# Editing an antibody Fv against a DUF7837 protein

The target was a DUF7837 domain-containing protein from Haloferacales.

Target sequence (residues unprefixed): MKLNDWMEGESHAPPSPLMTDSPPPLGHCPSCEREISAAWKLIEYDQADGDTGIFAECPSCEKVVKPE

Starting Fv (heavy chain H: and light chain L:, each numbered sequentially): VH: EVQLLESGGGLVQPGGSLRLSCAASGFTFSDYSMSWVRQAPGKGLEWVSSIGVLFGLLYYADSVKGRFTISRDNSKNTLYLQMNSLRAEDTAVYYCARHGQSEEGGGTGLDVWGQGTTVTVSS VL: QAVLTQPASLSASPGASASLTCTLRSGFSVGDFGVYWYQQKPGSPPQYLLRYLDDSHKQQGSGVPSRFSGSKDASANAGILLISGLQSEDEADYYCMIRDASNIVFGGGTKLTVL

A model of the two together, with the target as the first chain:
Amino acid sequence: MKLNDWMEGESHAPPSPLMTDSPPPLGHCPSCEREISAAWKLIEYDQADGDTGIFAECPSCEKVVKPE
Amino acid sequence: EVQLLESGGGLVQPGGSLRLSCAASGFTFSDYSMSWVRQAPGKGLEWVSSIGVLFGLLYYADSVKGRFTISRDNSKNTLYLQMNSLRAEDTAVYYCARHGQSEEGGGTGLDVWGQGTTVTVSS
Amino acid sequence: QAVLTQPASLSASPGASASLTCTLRSGFSVGDFGVYWYQQKPGSPPQYLLRYLDDSHKQQGSGVPSRFSGSKDASANAGILLISGLQSEDEADYYCMIRDASNIVFGGGTKLTVL
Repeated sequence: MKLNDWMEGESHAPPSPLMTDSPPPLGHCPSCEREISAAWKLIEYDQADGDTGIFAECPSCEKVVKPE
Repeated sequence: EVQLLESGGGLVQPGGSLRLSCAASGFTFSDYSMSWVRQAPGKGLEWVSSIGVLFGLLYYADSVKGRFTISRDNSKNTLYLQMNSLRAEDTAVYYCARHGQSEEGGGTGLDVWGQGTTVTVSS
Repeated sequence: QAVLTQPASLSASPGASASLTCTLRSGFSVGDFGVYWYQQKPGSPPQYLLRYLDDSHKQQGSGVPSRFSGSKDASANAGILLISGLQSEDEADYYCMIRDASNIVFGGGTKLTVL
């Protein structure tokens, strides 16, 4: 059973990330330090340590980054 | 010279299918995200679908989900749009468009467009 | 969901300036999105003009004259395309666009007539 894999609230993003829901920011762009909103999430992935990694696009410098 | 050339449009009955192609030249096709954008007669631009590069992610407008499939063949420098279960409201000029690369400081808008191919869905 | 609203038409005289507005639906802040602009002449595909996020993050499309510029009116929650020194060839349809990681939204377009 994998109840802790359930991410219903954060999973709204796939159909339309431009919706009015305001999930917490993903972090900051490591290049320009712009705060990156959840609308810019590209993927989530499982890291070797069990934590969830995120790739996003920075809306300012338009690079694919890992928010910090 | 960077070019995109769409083909495969035509007249089709409701419920029918068409496959659009977009031949790319003058750039490293596999490095660029691509989109389809359509324009119904006398109407504005409507985004249809996009295909990303880094993760190969596919995105669709709600109006086409489950009926249209975007794909690419990088060995042929070609983008595709498979359109199934066509409806009258799918009648439009379909444009192939390239996303600008963000890492090179270029525009991230749809910086190159093809001439379009016309799809008419009519009884 | 996000919606961009543009006036259907605008007229201006040769040599004057035109200011085209692109209003983002309340519930979204225009400051959070780059606003992209496209020009389309009859019988032709759209052409990319520019992107404007802020004065430090803006980009002119290749070959686009500097008399085209972007800005925002935060109080109106709108992107703005300014065309100065209007010429007859600027008569066209103009579309704004925003995007995020997975979605693209166009405005309905403004037909600019140069009288």

All structures and binding outcomes here were predicted by computation, not measured.

## 1. L:S102D + L:V105L

In CDR-L3, L:Ser102 had no stable target contact, while L:Val105 rested against Leu18. Versus the starting design, the variant was predicted to bind worse. It gave no reliable pose to show whether the added charge or the larger side chain was responsible. The starting design remained the current lead.

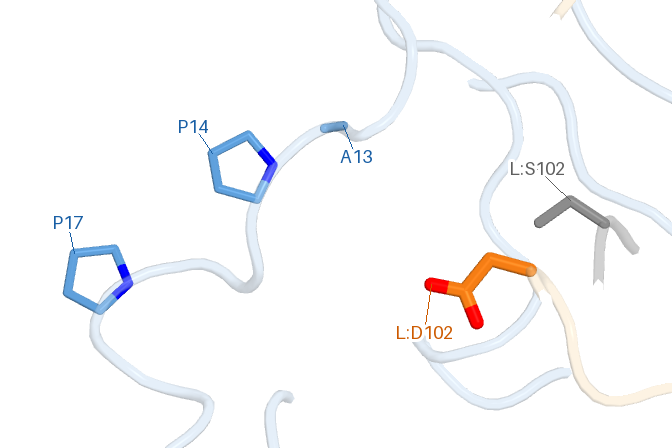
L:S102D near Ala13, Pro14 and Pro17, with the old side chain gray, the new one orange and target residues blue. Only one of the repeated predictions is pictured each time, with dashes for its possible hydrogen bonds; the description keeps to bonds found in a majority of the models.

## 2. H:L57N + L:R99N

H:Leu57 in CDR-H2 touched Ile43, and L:Arg99 in CDR-L3 formed a salt bridge with Glu57. The substitutions reduced predicted affinity. The new contacts were uncertain, but asparagine offers neither a hydrophobic surface nor a positive charge, so either edit could have hurt.

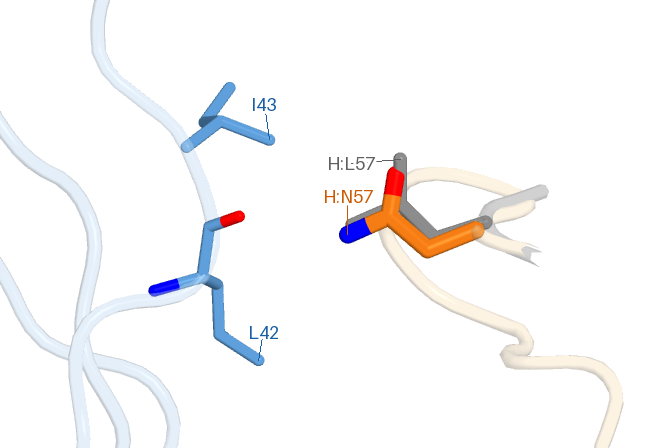
H:L57N laid onto the earlier pose, beside Leu42 and Ile43.

## 3. H:Y59I

H:Tyr59 in CDR-H2 only grazed Leu42. The computed outcome for target engagement was a loss. No dependable pose emerged, and so light a contact did not explain the result.

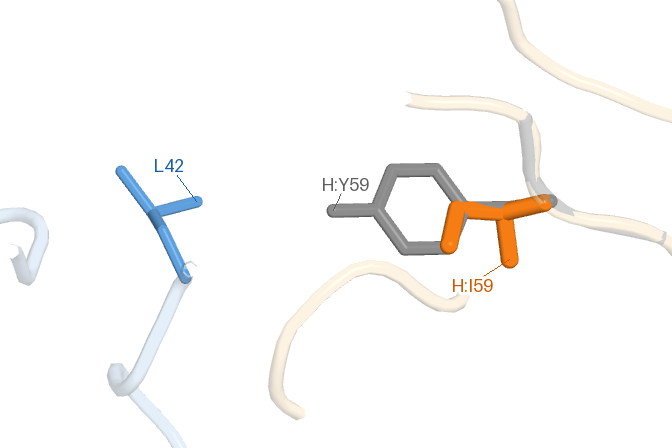
H:Y59I laid onto the earlier pose, beside Leu42.

## 4. H:F55M + L:D32N + L:D100W

H:Phe55 in CDR-H2 lay against the target's Leu42, Ile43 and Phe55. L:Asp32 in CDR-L1 brushed Arg34 and Trp40, and L:Asp100 in CDR-L3 touched Leu18, Ala39 and Trp40. Modelled binding was weaker than in the current lead, and the variant could not be placed reliably. Losing the phenyl ring or crowding in a tryptophan might have contributed.

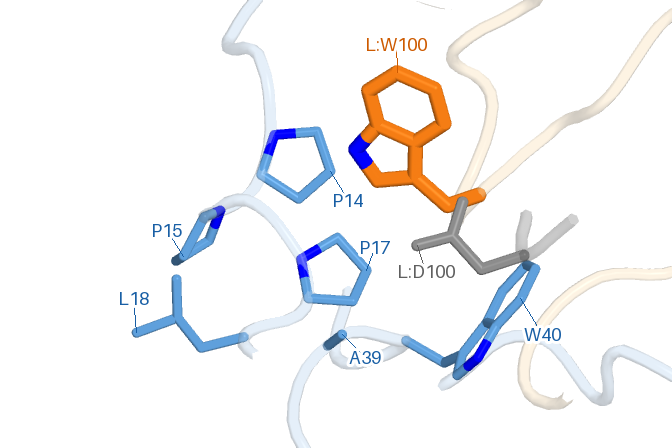
L:D100W with nearby residues including Leu18, Ala39 and Trp40.

## 5. L:F33Y + L:D100N

L:Phe33 in CDR-L1 contacted Leu18, as did L:Asp100, which also met Ala39 and Trp40. The variant was predicted to outperform the current lead, and replaced it.

In a shifted pose, both positions left Leu18: L:Tyr33 lay against Trp40, and L:Asn100 kept Ala39 and Trp40. Hydrogen bonds formed from the L:Gly31 backbone to Arg34 and from L:Arg51 to the Ser60 backbone, and L:Arg99 gained a salt bridge with Glu62. This repositioning probably helped, though neither edit could be credited separately.

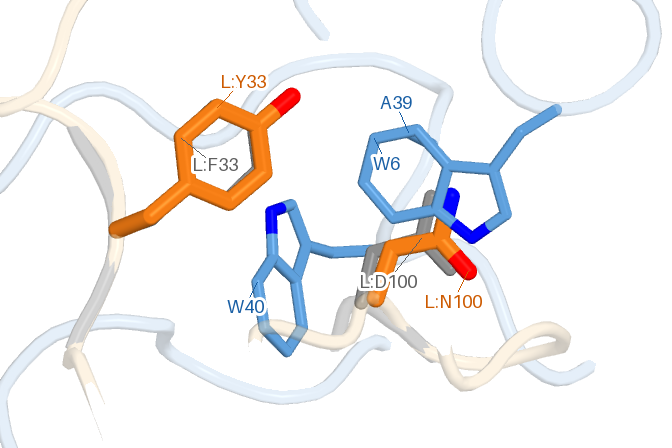
L:D100N and L:F33Y near Trp6, Ala39 and Trp40.

## 6. H:E104D + H:G107A + L:A101P

In CDR-H3, H:Glu104 touched Lys63 and the H:Gly107 backbone hydrogen-bonded to Glu57. In CDR-L3, L:Ala101 touched Trp40 and shared a backbone hydrogen bond with Ala39. The substitutions enhanced predicted affinity, and all were carried forward.

The pose moved. H:Asp104 kept Lys63, H:Ala107 only skimmed Glu57 and Glu62, and L:Arg99 lost its bridge to Glu62. L:Pro101 gave up the Ala39 bond but nestled against Trp40, Leu42 and Glu57. Broader packing and a stiffer loop may have outweighed the lost polar contacts.

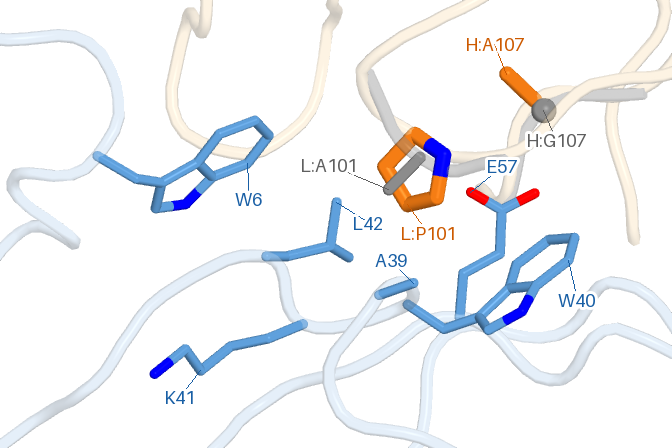
L:A101P and H:G107A with residues including Trp40, Leu42 and Glu57.

## 7. L:R99T

L:Arg99 still paired with Glu57. Versus the current lead, the variant was predicted to bind far worse. No trustworthy pose remained, but short, neutral threonine presumably could not replace a long, positive side chain reaching an acidic partner.

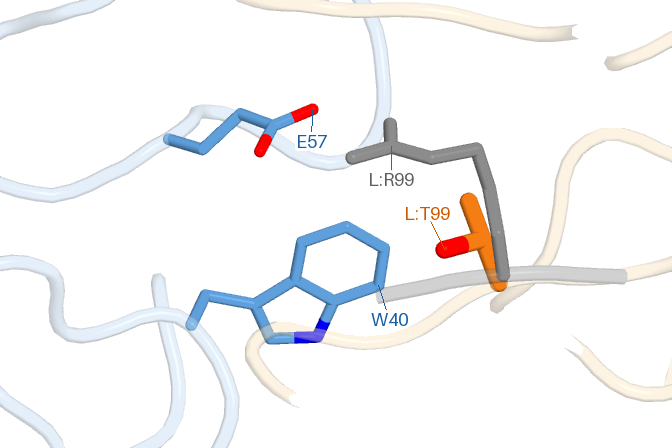
L:R99T laid onto the earlier pose, beside Trp40 and Glu57.

## 8. L:R51Q + L:R99V

The framework residue L:Arg51 formed a salt bridge with Glu62 and hydrogen-bonded to the backbone of Pro59 and Ser60, while L:Arg99 held Glu57. The computed outcome was a large loss of engagement. The geometry was unresolved, but both glutamates had probably lost their charged partners.

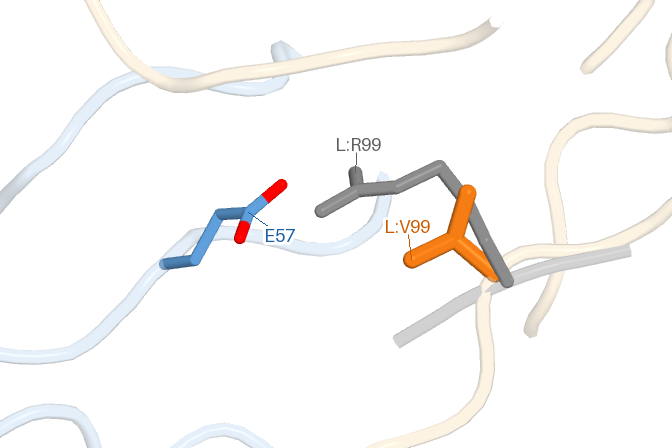
L:R99V laid onto the earlier pose, beside Glu57.

## 9. L:P101V

L:Pro101 sat against Trp40, Leu42 and Glu57. In this variant, modelled binding was weaker than in the current lead. Valine kept Trp40 and Leu42 but lost Glu57 as the pose shifted, while L:Arg99 regained its bridge to Glu62. Proline's shape or rigidity therefore seemed to matter beyond simple hydrophobicity.

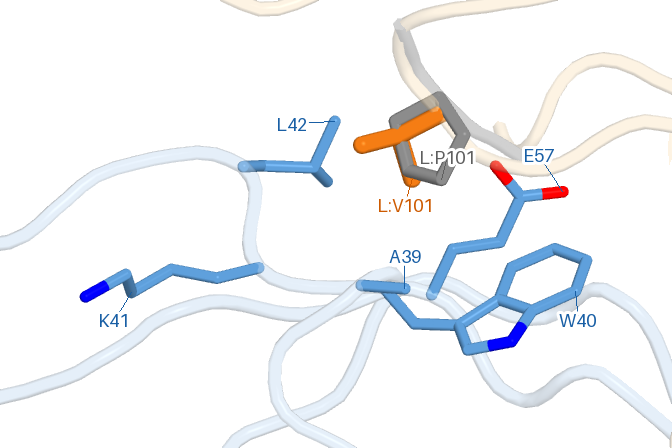
L:P101V with residues including Trp40, Leu42 and Glu57.

## 10. H:L58T + L:R99K + L:P101A

H:Leu58 in CDR-H2 had no lasting contact, L:Arg99 paired with Glu57, and L:Pro101 met Trp40, Leu42 and Glu57. The current lead was predicted to remain much the better binder. The variant had no credible pose. Keeping a positive charge through lysine was not enough in this combination, although the other edits might have shared the blame.

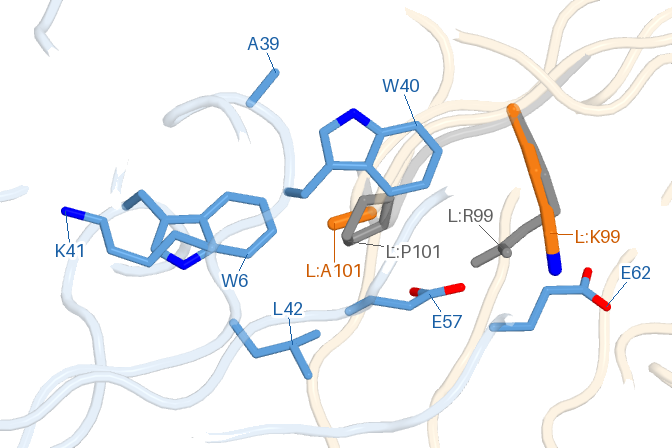
L:P101A and L:R99K laid onto the earlier pose, with residues including Trp40, Glu57 and Glu62.

## 11. H:L58I + L:P101A + L:S102N

Of these residues, only L:Pro101 steadily touched the target, at Trp40, Leu42 and Glu57. Versus the current lead, the variant was predicted to bind worse. L:Ala101 restored the Ala39 backbone bond but lost Leu42 and Glu57, and the other edited positions stayed out of contact. Gains elsewhere in the shifted pose apparently did not compensate for proline's packing.

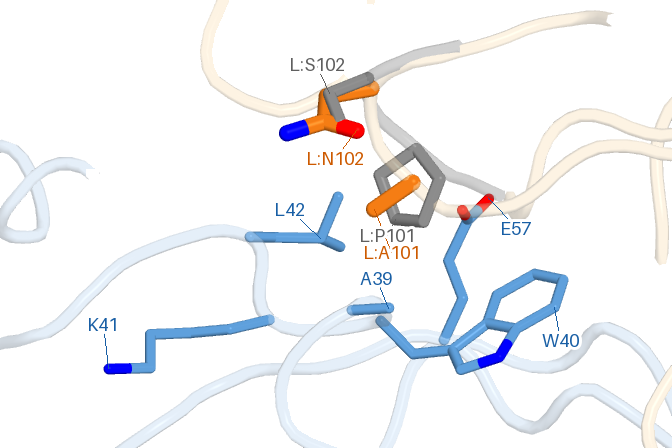
L:P101A and L:S102N with residues including Ala39, Trp40 and Leu42.

## 12. L:R51L

L:Arg51 engaged Glu62 and the backbone of Pro59 and Ser60. The substitution sharply reduced predicted affinity and left the pose uncertain. A leucine side chain can form neither salt bridges nor hydrogen bonds, which probably made it a poor match for this polar site.

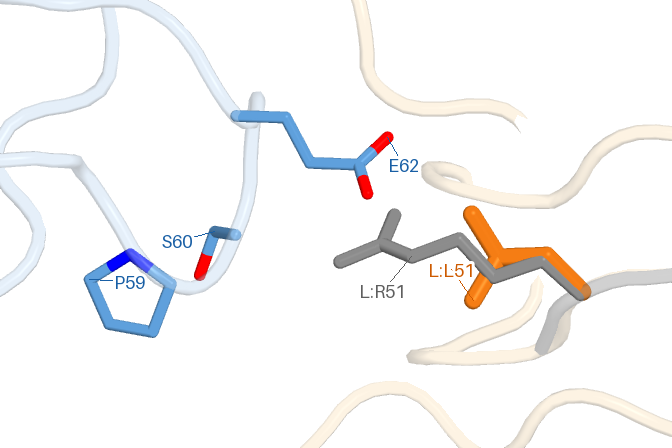
L:R51L laid onto the earlier pose, beside Pro59, Ser60 and Glu62.

## 13. L:L53F

L:Leu53 in CDR-L2 touched only Ser60. The computed outcome for engagement was an improvement, and the variant became the current lead. With the pose adjusted, L:Phe53 reached Arg34 and Pro59 as well. Its broad, flat ring probably suited the surfaces of the proline ring and arginine side chain.

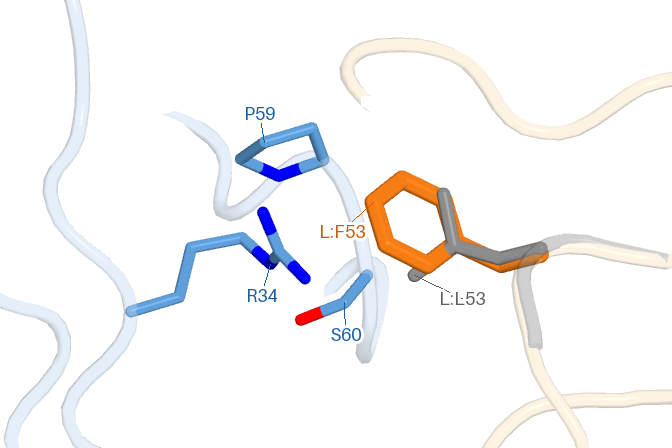
L:L53F near Arg34, Pro59 and Ser60.

## 14. L:R51Y + L:F53Q

Both old residues contacted Pro59 and Ser60, with L:Arg51 also holding Glu62 and L:Phe53 reaching Arg34. Modelled binding was far weaker than in the current lead. Both replacements hydrogen-bonded to the Pro59 backbone, and L:Tyr51 still touched Glu62. These neutral contacts apparently could not replace the salt bridge and wider aromatic packing.

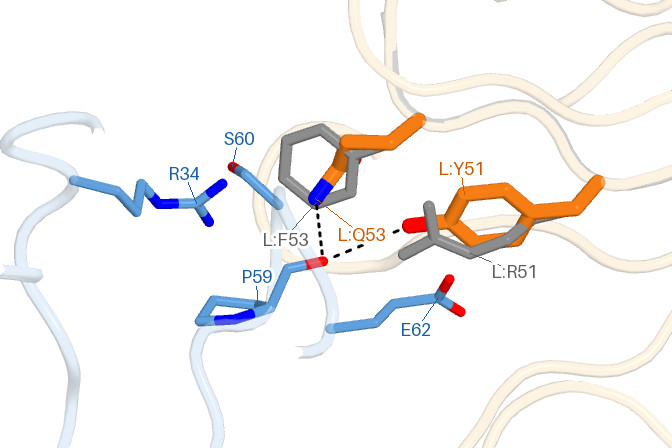
L:R51Y and L:F53Q near Arg34, Pro59, Ser60 and Glu62.

## 15. L:F53L + L:H57Y + L:P101A

In CDR-L2, L:Phe53 covered Arg34, Pro59 and Ser60, and L:His57 touched Ser60 and Cys61. L:Pro101 met Trp40, Leu42 and Glu57. The current lead was predicted to stay far ahead as a binder. L:Tyr57 added Cys32, but L:Leu53 kept only Ser60, and L:Ala101 traded Leu42 and Glu57 for the Ala39 bond. Thinner packing at separate sites plausibly added up.

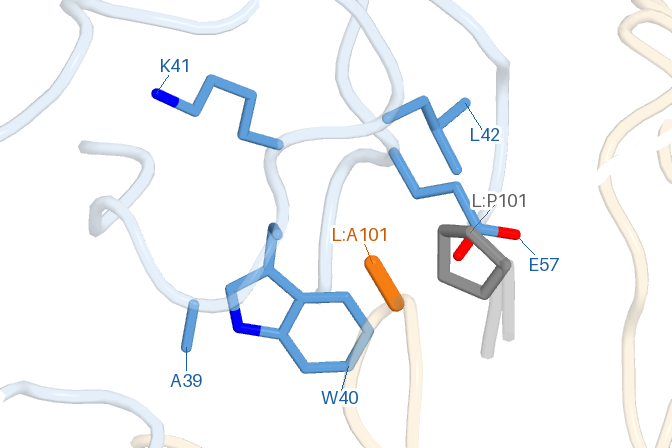
L:P101A with residues including Ala39, Trp40 and Glu57.

## 16. H:D104E + H:A107R

H:Asp104 rested on Lys63, and H:Ala107 lightly touched Glu57 and Glu62. The variant was predicted to bind about as well as the current lead, which was retained. H:Glu104 kept Lys63, H:Arg107 formed a salt bridge with Glu57, and L:Arg99 bridged to Glu62. The cost of removing water from these charges may have offset their attraction.

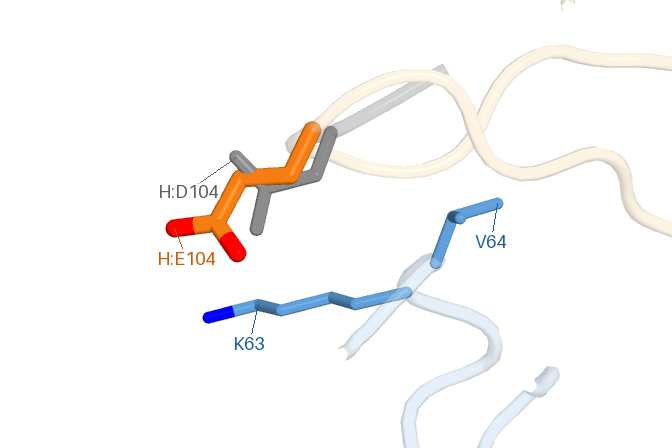
H:D104E near Lys63 and Val64.

## 17. H:V53A + H:L54I + L:N103G

H:Leu54 in CDR-H2 leaned on Val64, whereas neighbouring H:Val53 and CDR-L3's L:Asn103 had no persistent contact. The substitutions lowered predicted affinity. H:Ile54 met Leu3 instead of Val64, L:Tyr33 and L:Asn100 lost Trp40, and L:Pro101 lost Leu42. The shifted pose seemed to loosen packing well beyond the edited positions.

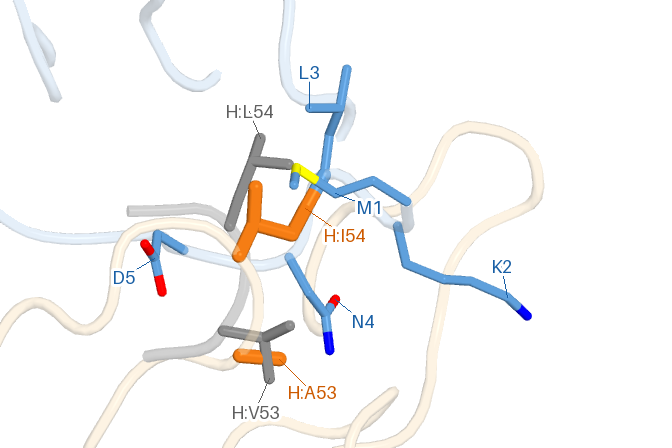
H:L54I and H:V53A near target residues Met1 to Asp5.

## 18. H:F55V + L:G27N + L:H57R

H:Phe55 covered the target's Leu42, Ile43, Phe55 and Val64. L:Gly27 in CDR-L1 had no regular partner, and L:His57 touched Ser60 and Cys61. The computed outcome was a large loss of engagement. L:Arg57 kept histidine's contacts and L:Asn27 added none, but H:Val55 no longer held the hydrophobic patch, and H:Leu54 left Val64. Losing the ring was the likeliest cause, though it was not tested alone.

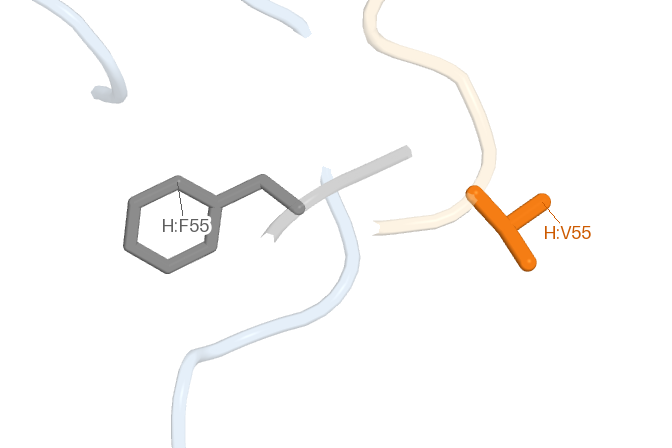
H:F55V, with no target residue close enough to be drawn.

## What the predictions favored

The best design was variant 13, carrying H:E104D + H:G107A + L:F33Y + L:L53F + L:D100N + L:A101P. It had a confidently modelled interface and was predicted to bind far better than the start.

Final sequence: VH: EVQLLESGGGLVQPGGSLRLSCAASGFTFSDYSMSWVRQAPGKGLEWVSSIGVLFGLLYYADSVKGRFTISRDNSKNTLYLQMNSLRAEDTAVYYCARHGQSEDGGATGLDVWGQGTTVTVSS VL: QAVLTQPASLSASPGASASLTCTLRSGFSVGDYGVYWYQQKPGSPPQYLLRYFDDSHKQQGSGVPSRFSGSKDASANAGILLISGLQSEDEADYYCMIRNPSNIVFGGGTKLTVL

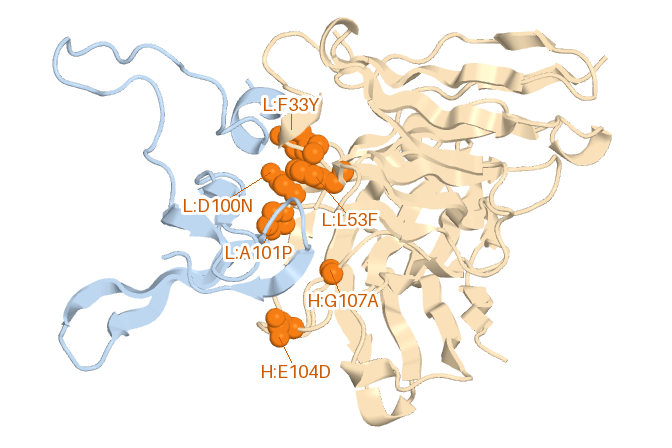
The final complex, with the target pale blue, the binder pale orange and side chains that differ from the start as orange spheres.

The predictions favored arginines opposite the target's acidic strand residues: L:Arg99 for Glu57, and L:Arg51 for Glu62 and the adjoining loop backbone. Elsewhere they favored rings, with L:Phe53 over Arg34, Pro59 and Ser60, and L:Pro101 against Trp40, Leu42 and Glu57. Combined edits also supported H:Phe55 and H:Leu54 on the hydrophobic strands, and the pair L:Tyr33 and L:Asn100 at Trp40.

The predictions argued against replacing either arginine, shrinking the phenylalanines, swapping the proline for valine or alanine, or exchanging H:Tyr59 for isoleucine. Extra salt bridges or hydrogen bonds did not reliably improve predicted binding, especially when close packing was lost along the way.